# Side-chain swaps in a minibinder against a Leucobacter thioesterase domain-containing protein

The target is a thioesterase domain-containing protein from a Leucobacter species.

Target sequence: MEAERVQYFERATYLDVKHAAYGEPEGLGYGEGLLEGFHLLGMIDFLLTSIIEVDDGLNVTPWNYGLDHVRFVSVLRLSDVFRLRVMLSGVQIRPSGTLVSFETSAEVDNRERPGFTATFHSLWTDNSRQGERTAPQQGARGESTNE

Starting binder sequence: HGPFRRVRIPLVDVPDSGDGPEGRRQRRQVRKLQLAMSLLVEVARSNPDPDARAEARETLLEAAEAYQVPPEALDAVLAEFDRQMDEVEAERRQ

A model of the two together, with the target as the first chain:
């Protein structure tokens, strides 16, 4: 993770404004080189592209559906090296697409505790209908989470 | 990092449904079933529960009904599911 990207995230999410209001140094709040937990979660989508390969003939368009059981377990800094560990944990067939669930963790080099753990849900839709990249209708009438 | 395993979701050959608009719709539905089959194999691969294979198979049959897949294509997908699950179980004996 590059310090420049941390600064971009802070500006995009107004964390730079929050830190300035409290007299904290701009960027890298909460001490030197801190990585924001929500920044790390936002990387899940990109990091999955290096782990999961789907044949182009299957015409899949993934949509971020949700997260469950998110825990920021240990603090990560720019000096830390981490990797996303992923396990495919569930598949649910829905009228709008196939809901695919992943158990994820940020494994940190030379550390037993991960940076975070989270369940990530991706809704996979058929992109053979060009121009239908709008989010599928989630929780449509008659479809509810019963847990 | 060494435990990283890339997961590949392949396209599997199944009986052709023809060239008309109905055949194209049928191919799309079969493609969805193939995706579901491959994902269910991977879920079962990660789950050592003896019932995981049977549960995955039931879900696959439910998907086939929902997608209105023809019997010939369903038979092909089930055969591939069984072949892959046999491989998973053989790997576990090692």
């Amino acid at each position: 993770m590059e310090a420049e990207r941390v600064q971009y995230f802070e500006r995009a999410t107004y964390l730079d404004v929050k830190h300035a209001a409290y007299g904290e140094p701009e960027g890298l709040g909460y001490g030197e080189g801190l990585l924001e937990g929500f920044h790390l979660l936002g990387m899940i989508d990109f990091l999955l592209t290096s782990i999961i390969e789907v044949d182009d003939g299957l015409n899949v368009t993934p949509w971020n559906y949700g997260l469950d059981h998110v825990r920021f377990v240990s603090v990560l800094r720019l000096s830390d090296v981490f990797r996303l560990r992923v396990m495919l944990s569930g598949v649910q067939i829905r009228p709008s697409g196939t809901l695919v669930s992943f158990e994820t963790s940020a494994e940190v080099d030379n550390r037993e505790r991960p940076g975070f753990t989270a369940t990530f849900h991706s809704l996979w839709t058929d992109n053979s209908r060009q121009g239908e990249r709008t989010a599928p209708q989630q929780g449509a009438r008659g479809e509810s989470t019963n847990e | 990092h060494g435990p990283f395993r890339r997961v590949r979701i392949p396209l599997v050959d199944v009986p052709d449904s023809g060239d008309g608009p109905e055949g194209r719709r049928q191919r799309r539905q079969v493609r969805k079933l193939q995706l579901a089959m491959s994902l269910l194999v991977e879920v079962a691969r990660s789950n050592p529960d003896p019932d995981a294979r049977a549960e995955a198979r039931e879900t696959l049959l439910e998907a086939a009904e929902a997608y209105q897949v023809p019997p010939e294509a369903l038979d092909a997908v089930l055969a591939e599911f069984d072949r892959q699950m046999d491989e998973v179980e053989a790997e576990r004996r090692q």

All complexes are modeled, and all binding outcomes are predictions drawn from them rather than measurements.

## The binder's strand and first helix

In this binder, methionine in place of both Ile9 and Leu39 is not predicted to alter binding appreciably. Met9, on the strand, keeps its backbone hydrogen bonds to target Glu53 and Asp55 and trades target Leu58 for Ile52. Met39, on the first helix, loses target Val91 but retains Leu88, Val100 and Trp124. Both sites stay hydrophobic, and the starting design remains the baseline.

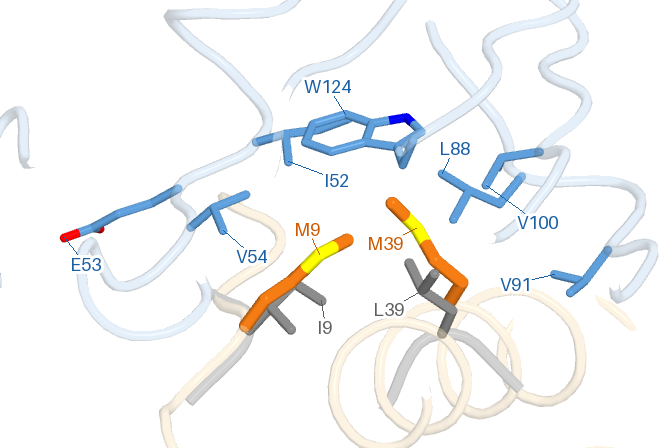
Met9 and Met39 near target Ile52, Val54 and Trp124, with old side chains gray, new ones orange and target residues blue. The close-ups each come from a single predicted structure, whose polar contacts are dashed; the description keeps to bonds found in a majority of the models.

When it comes to histidine in place of Arg6, predicted binding stays about where it was. The arginine, just before the strand, only grazes the target, whereas histidine hydrogen-bonds to target Glu53 and the Ser50 backbone. These bonds bring no evident gain.

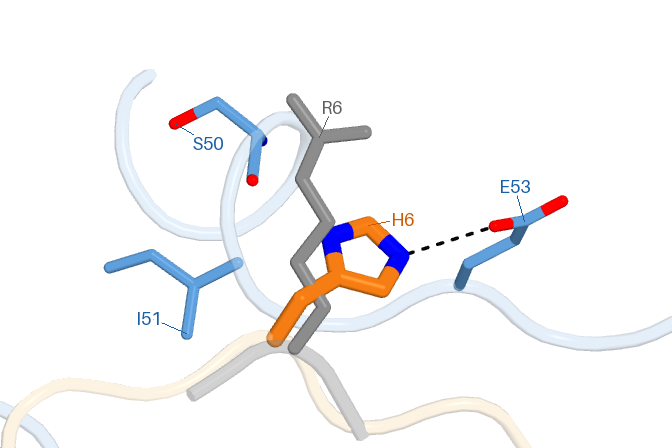
Histidine in place of Arg6, with target Ser50, Ile51 and Glu53.

Under leucine in place of Lys32, the computed affinity moves downward. Lysine reaches from the first helix to target Asp126, while leucine rests against Ser96 instead. A shorter, branched side chain may be unable to maintain the aspartate contact.

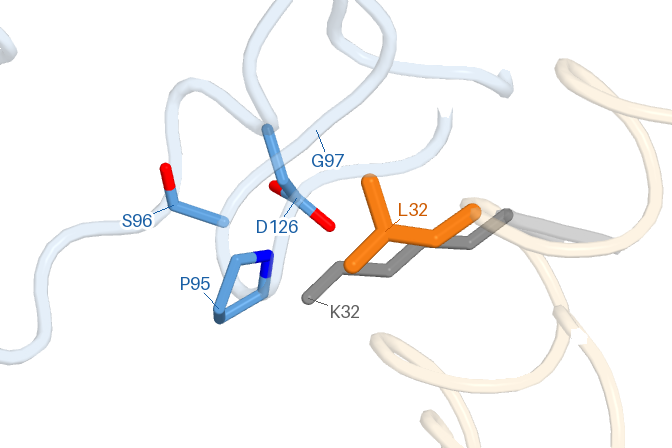
Leucine in place of Lys32, with target Pro95, Ser96 and Asp126.

With lysine in place of Arg6, predicted affinity holds. Lysine forms a salt bridge with target Glu53, but like the histidine bonds it adds little, perhaps because water competes for these polar groups.

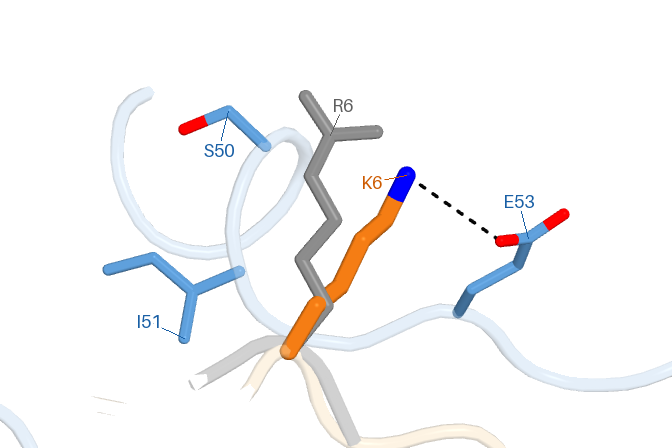
Lysine in place of Arg6, with target Ser50, Ile51 and Glu53.

Valine in place of Pro10, together with lysine in place of Ala36, sharply reduces predicted binding. In the baseline, Pro10 lies just past the strand, brushing target Asp55 and Leu58, and Ala36 brushes target Ile93 from the first helix. The variant has no reliable modeled placement, so lost proline rigidity and crowding by lysine are only possible causes.

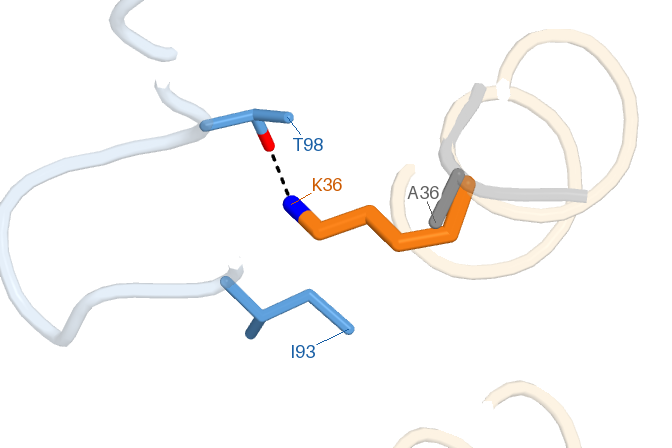
Lysine in place of Ala36, with target Ile93 and Thr98.

For glutamate in place of Arg31 and valine in place of Leu35, both on the first helix, modeled binding gets worse. Glu31 stays against target Leu58 but exchanges a hydrogen bond to the Gly57 backbone for bonds to Asn59. Val35 still meets target Val60 and Trp124, while binder Leu39 loses target Leu88 and Val91. Either the charge reversal on an acidic target or the smaller hydrophobic side chain could be responsible.

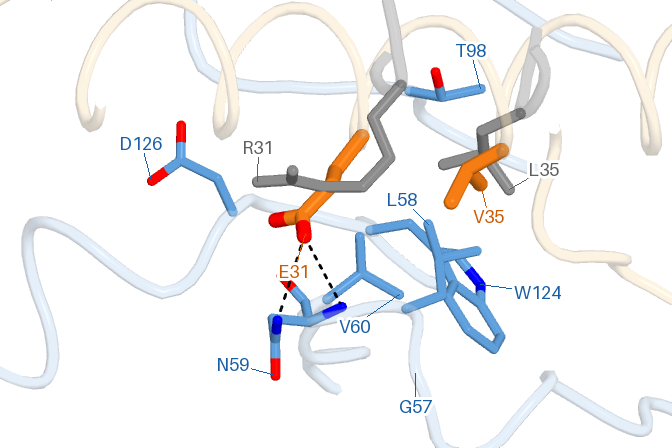
Glu31 and Val35, with target Leu58, Asn59, Val60 and Trp124.

## The two helices and the end of the strand

Under leucine in place of Val43 and tryptophan in place of Tyr67, predicted affinity moves upward. Leu43, on the first helix, adds target Val91 to the valine's contacts with Leu88, Ser89 and Gly90. On the second helix, Trp67 keeps target Ile93, adds Gly97 and hydrogen-bonds to the backbone of Arg94 and Pro95. The larger side chains plausibly cover this stretch better, despite some lost contacts with target Met87 and Leu88, though their contributions cannot be separated. Both swaps enter the baseline.

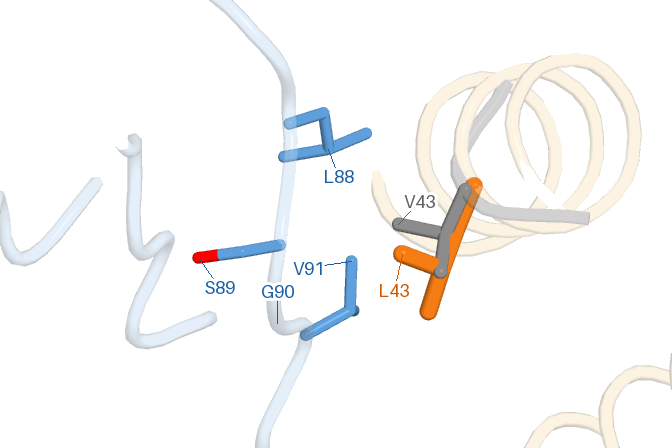
Leucine in place of Val43, with target Leu88, Ser89, Gly90 and Val91.

When glutamate goes in place of Leu11, computed affinity falls steeply. The leucine, in the loop after the strand, lies against target Asp55, Gly57 and Leu58, whereas glutamate makes no lasting contact. Repulsion from Asp55 is a reasonable explanation.

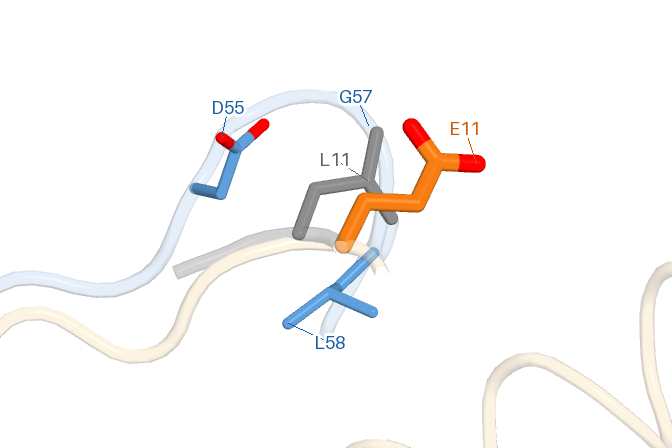
Glutamate in place of Leu11, with target Asp55, Gly57 and Leu58.

In this binder, leucine in place of Arg8 with phenylalanine in place of Leu35 greatly reduces predicted binding. Baseline Arg8, on the strand, only skims target Glu53, while Leu35 sits against target Val60 and Trp124. The variant cannot be placed with confidence. An aromatic ring may overfill the site at 35, but losing the arginine could also matter.

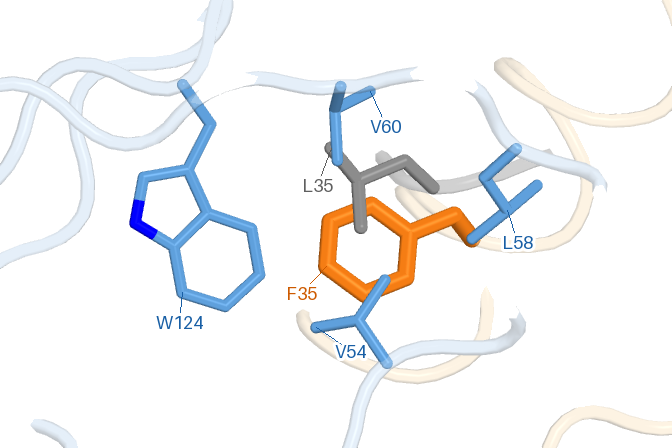
Phenylalanine in place of Leu35, with target Val54, Leu58, Val60 and Trp124.

As for valine in place of Ala66, predicted binding gets better. The alanine, on the second helix, makes no persistent contact, but valine reaches target Ile93, and neighboring binder Trp67 now also leans on target Pro95. The added methyl groups probably extend the nonpolar cover around Ile93. Val66 joins the baseline.

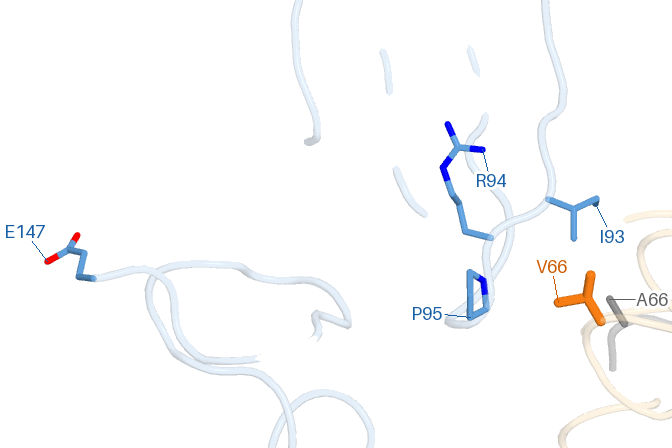
Valine in place of Ala66, with target Ile93, Arg94 and Pro95.

## The rim of the interface

Under glycine in place of His1 and methionine in place of Lys32, the modeled affinity hardly moves. The binder's first residue stays clear of the target. Met32 gives up a hydrogen bond to the target Pro95 backbone but, unlike leucine earlier, stays against Asp126. This suggests that a long, unbranched side chain matters more here than a positive charge.

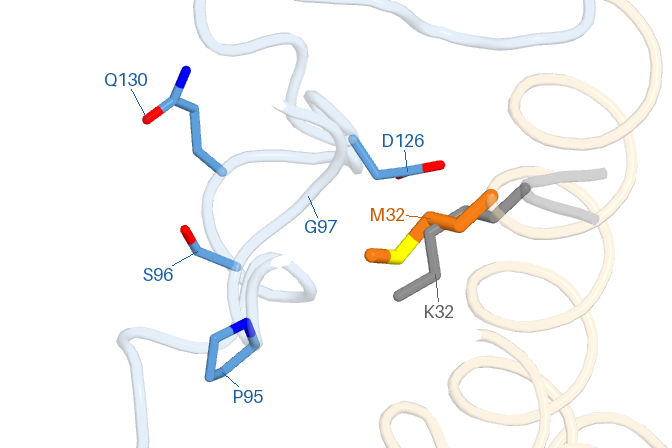
Methionine in place of Lys32, with target Pro95, Ser96 and Asp126.

With aspartate in place of Phe4, predicted affinity holds. The phenylalanine, in the N-terminal loop, scarcely reaches target Ile51, while aspartate forms salt bridges with target Arg83 and Arg85. The cost of stripping water from these charges may offset their attraction.

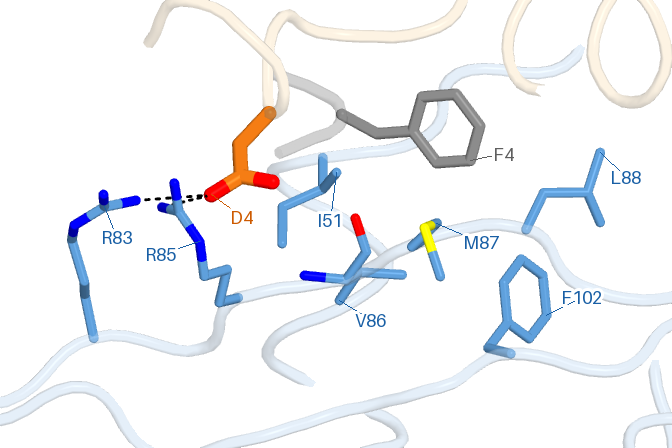
Aspartate in place of Phe4, with target Ile51, Arg83 and Arg85.

Proline in place of Asp13, combined with arginine in place of Asn47, is not expected to alter binding much. Both lie in binder loops and have no sustained target contact before or after the swaps.

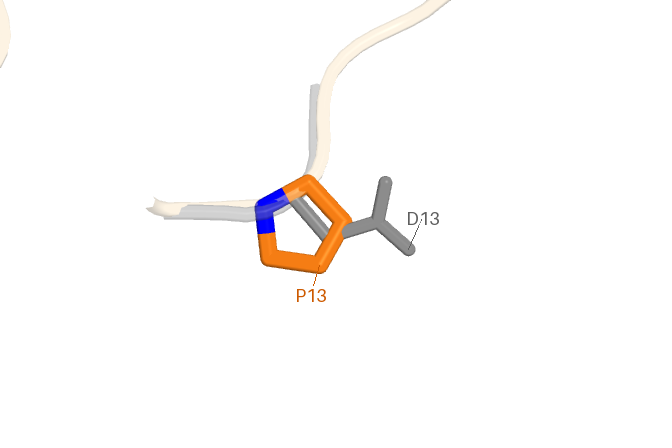
Proline in place of Asp13, with no target residue close enough to draw.

When it comes to tryptophan in place of Phe4 and phenylalanine in place of Leu40, computed binding gets worse. Trp4 settles on target Val86 and Met87, and Phe40, on the first helix, adds target Ile93 to the leucine's Val91 contact. However, binder Thr59 and Ala63 lose Ile93, and binder Lys32 loses its bond to target Pro95. Phe40 may be displacing the second helix, although neither swap is tested alone.

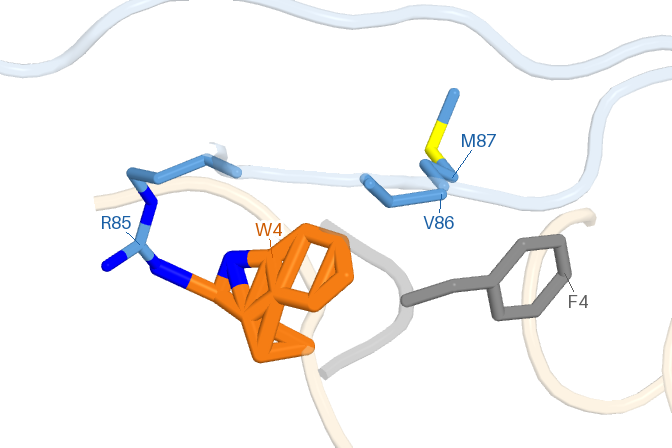
Tryptophan in place of Phe4, with the old binder laid onto the new pose beside target Arg85, Val86 and Met87.

Under arginine in place of Asn47 alone, predicted affinity barely moves. Neither side chain engages the target steadily, in agreement with the earlier paired variant.

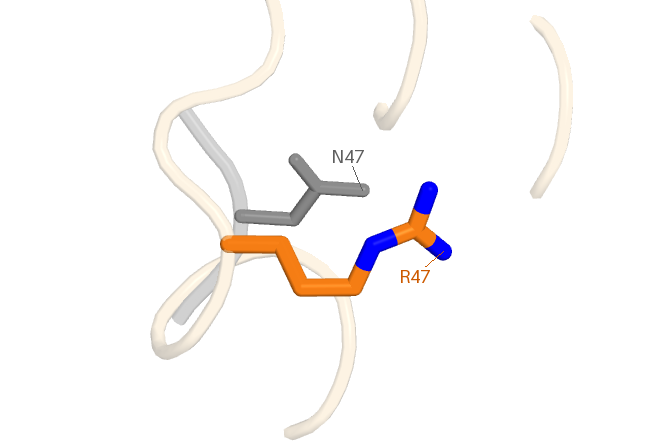
Arginine in place of Asn47, with no target residue close enough to draw.

With isoleucine in place of Val7 and lysine in place of Leu11, modeled affinity holds. Ile7, on the strand, keeps the backbone bond to target Glu53 but loses the one to Ile51. Lys11 gives up the leucine's contacts with target Gly57 and Leu58. Since glutamate also loses these contacts and fares much worse, charge probably explains the difference, though compensation by Ile7 cannot be excluded.

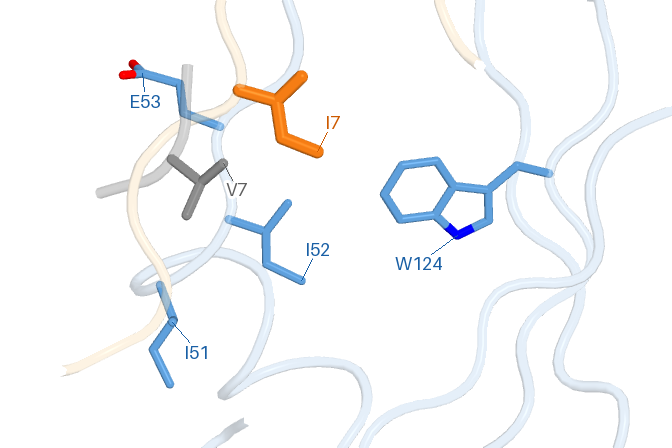
Isoleucine in place of Val7, with target Ile51, Ile52, Glu53 and Trp124.

## What the target asks of a binder

The best design carries Leu43, Val66 and Trp67. It is predicted to bind far better than the starting design, with a confidently modeled interface.

Best binder sequence: HGPFRRVRIPLVDVPDSGDGPEGRRQRRQVRKLQLAMSLLVELARSNPDPDARAEARETLLEAAEVWQVPPEALDAVLAEFDRQMDEVEAERRQ

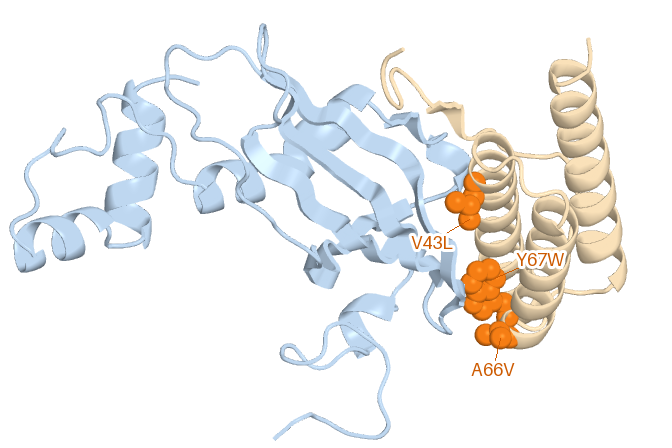
The final complex, with the target pale blue, the binder pale orange and side chains that differ from the start as orange spheres.

The predictions favor a binder strand that pairs through the backbone of positions 7 and 9 with target Ile51, Glu53 and Asp55, beside a helix bearing medium-sized aliphatic side chains. Binder Leu35 and Leu39 cover target Val60, Val91, Val100 and Trp124, and methionine appears acceptable at 9 and 39. Position 32 seems to need a long, unbranched side chain that reaches target Asp126.

The predicted gains come from fuller coverage of target Leu88 through Gly97: leucine at binder position 43 together with tryptophan at 67, and valine at 66 against target Ile93. Added polar bonds at binder positions 4 and 6 bring no evident benefit, nor do swaps at the outlying positions 1, 13 and 47.

The predictions most clearly disfavor glutamate at binder position 11 and leucine at 32. They also suggest caution with resizing Leu35, enlarging Ala36 or Leu40, and reversing the charge of Arg31, although each of these changes is seen only alongside another swap.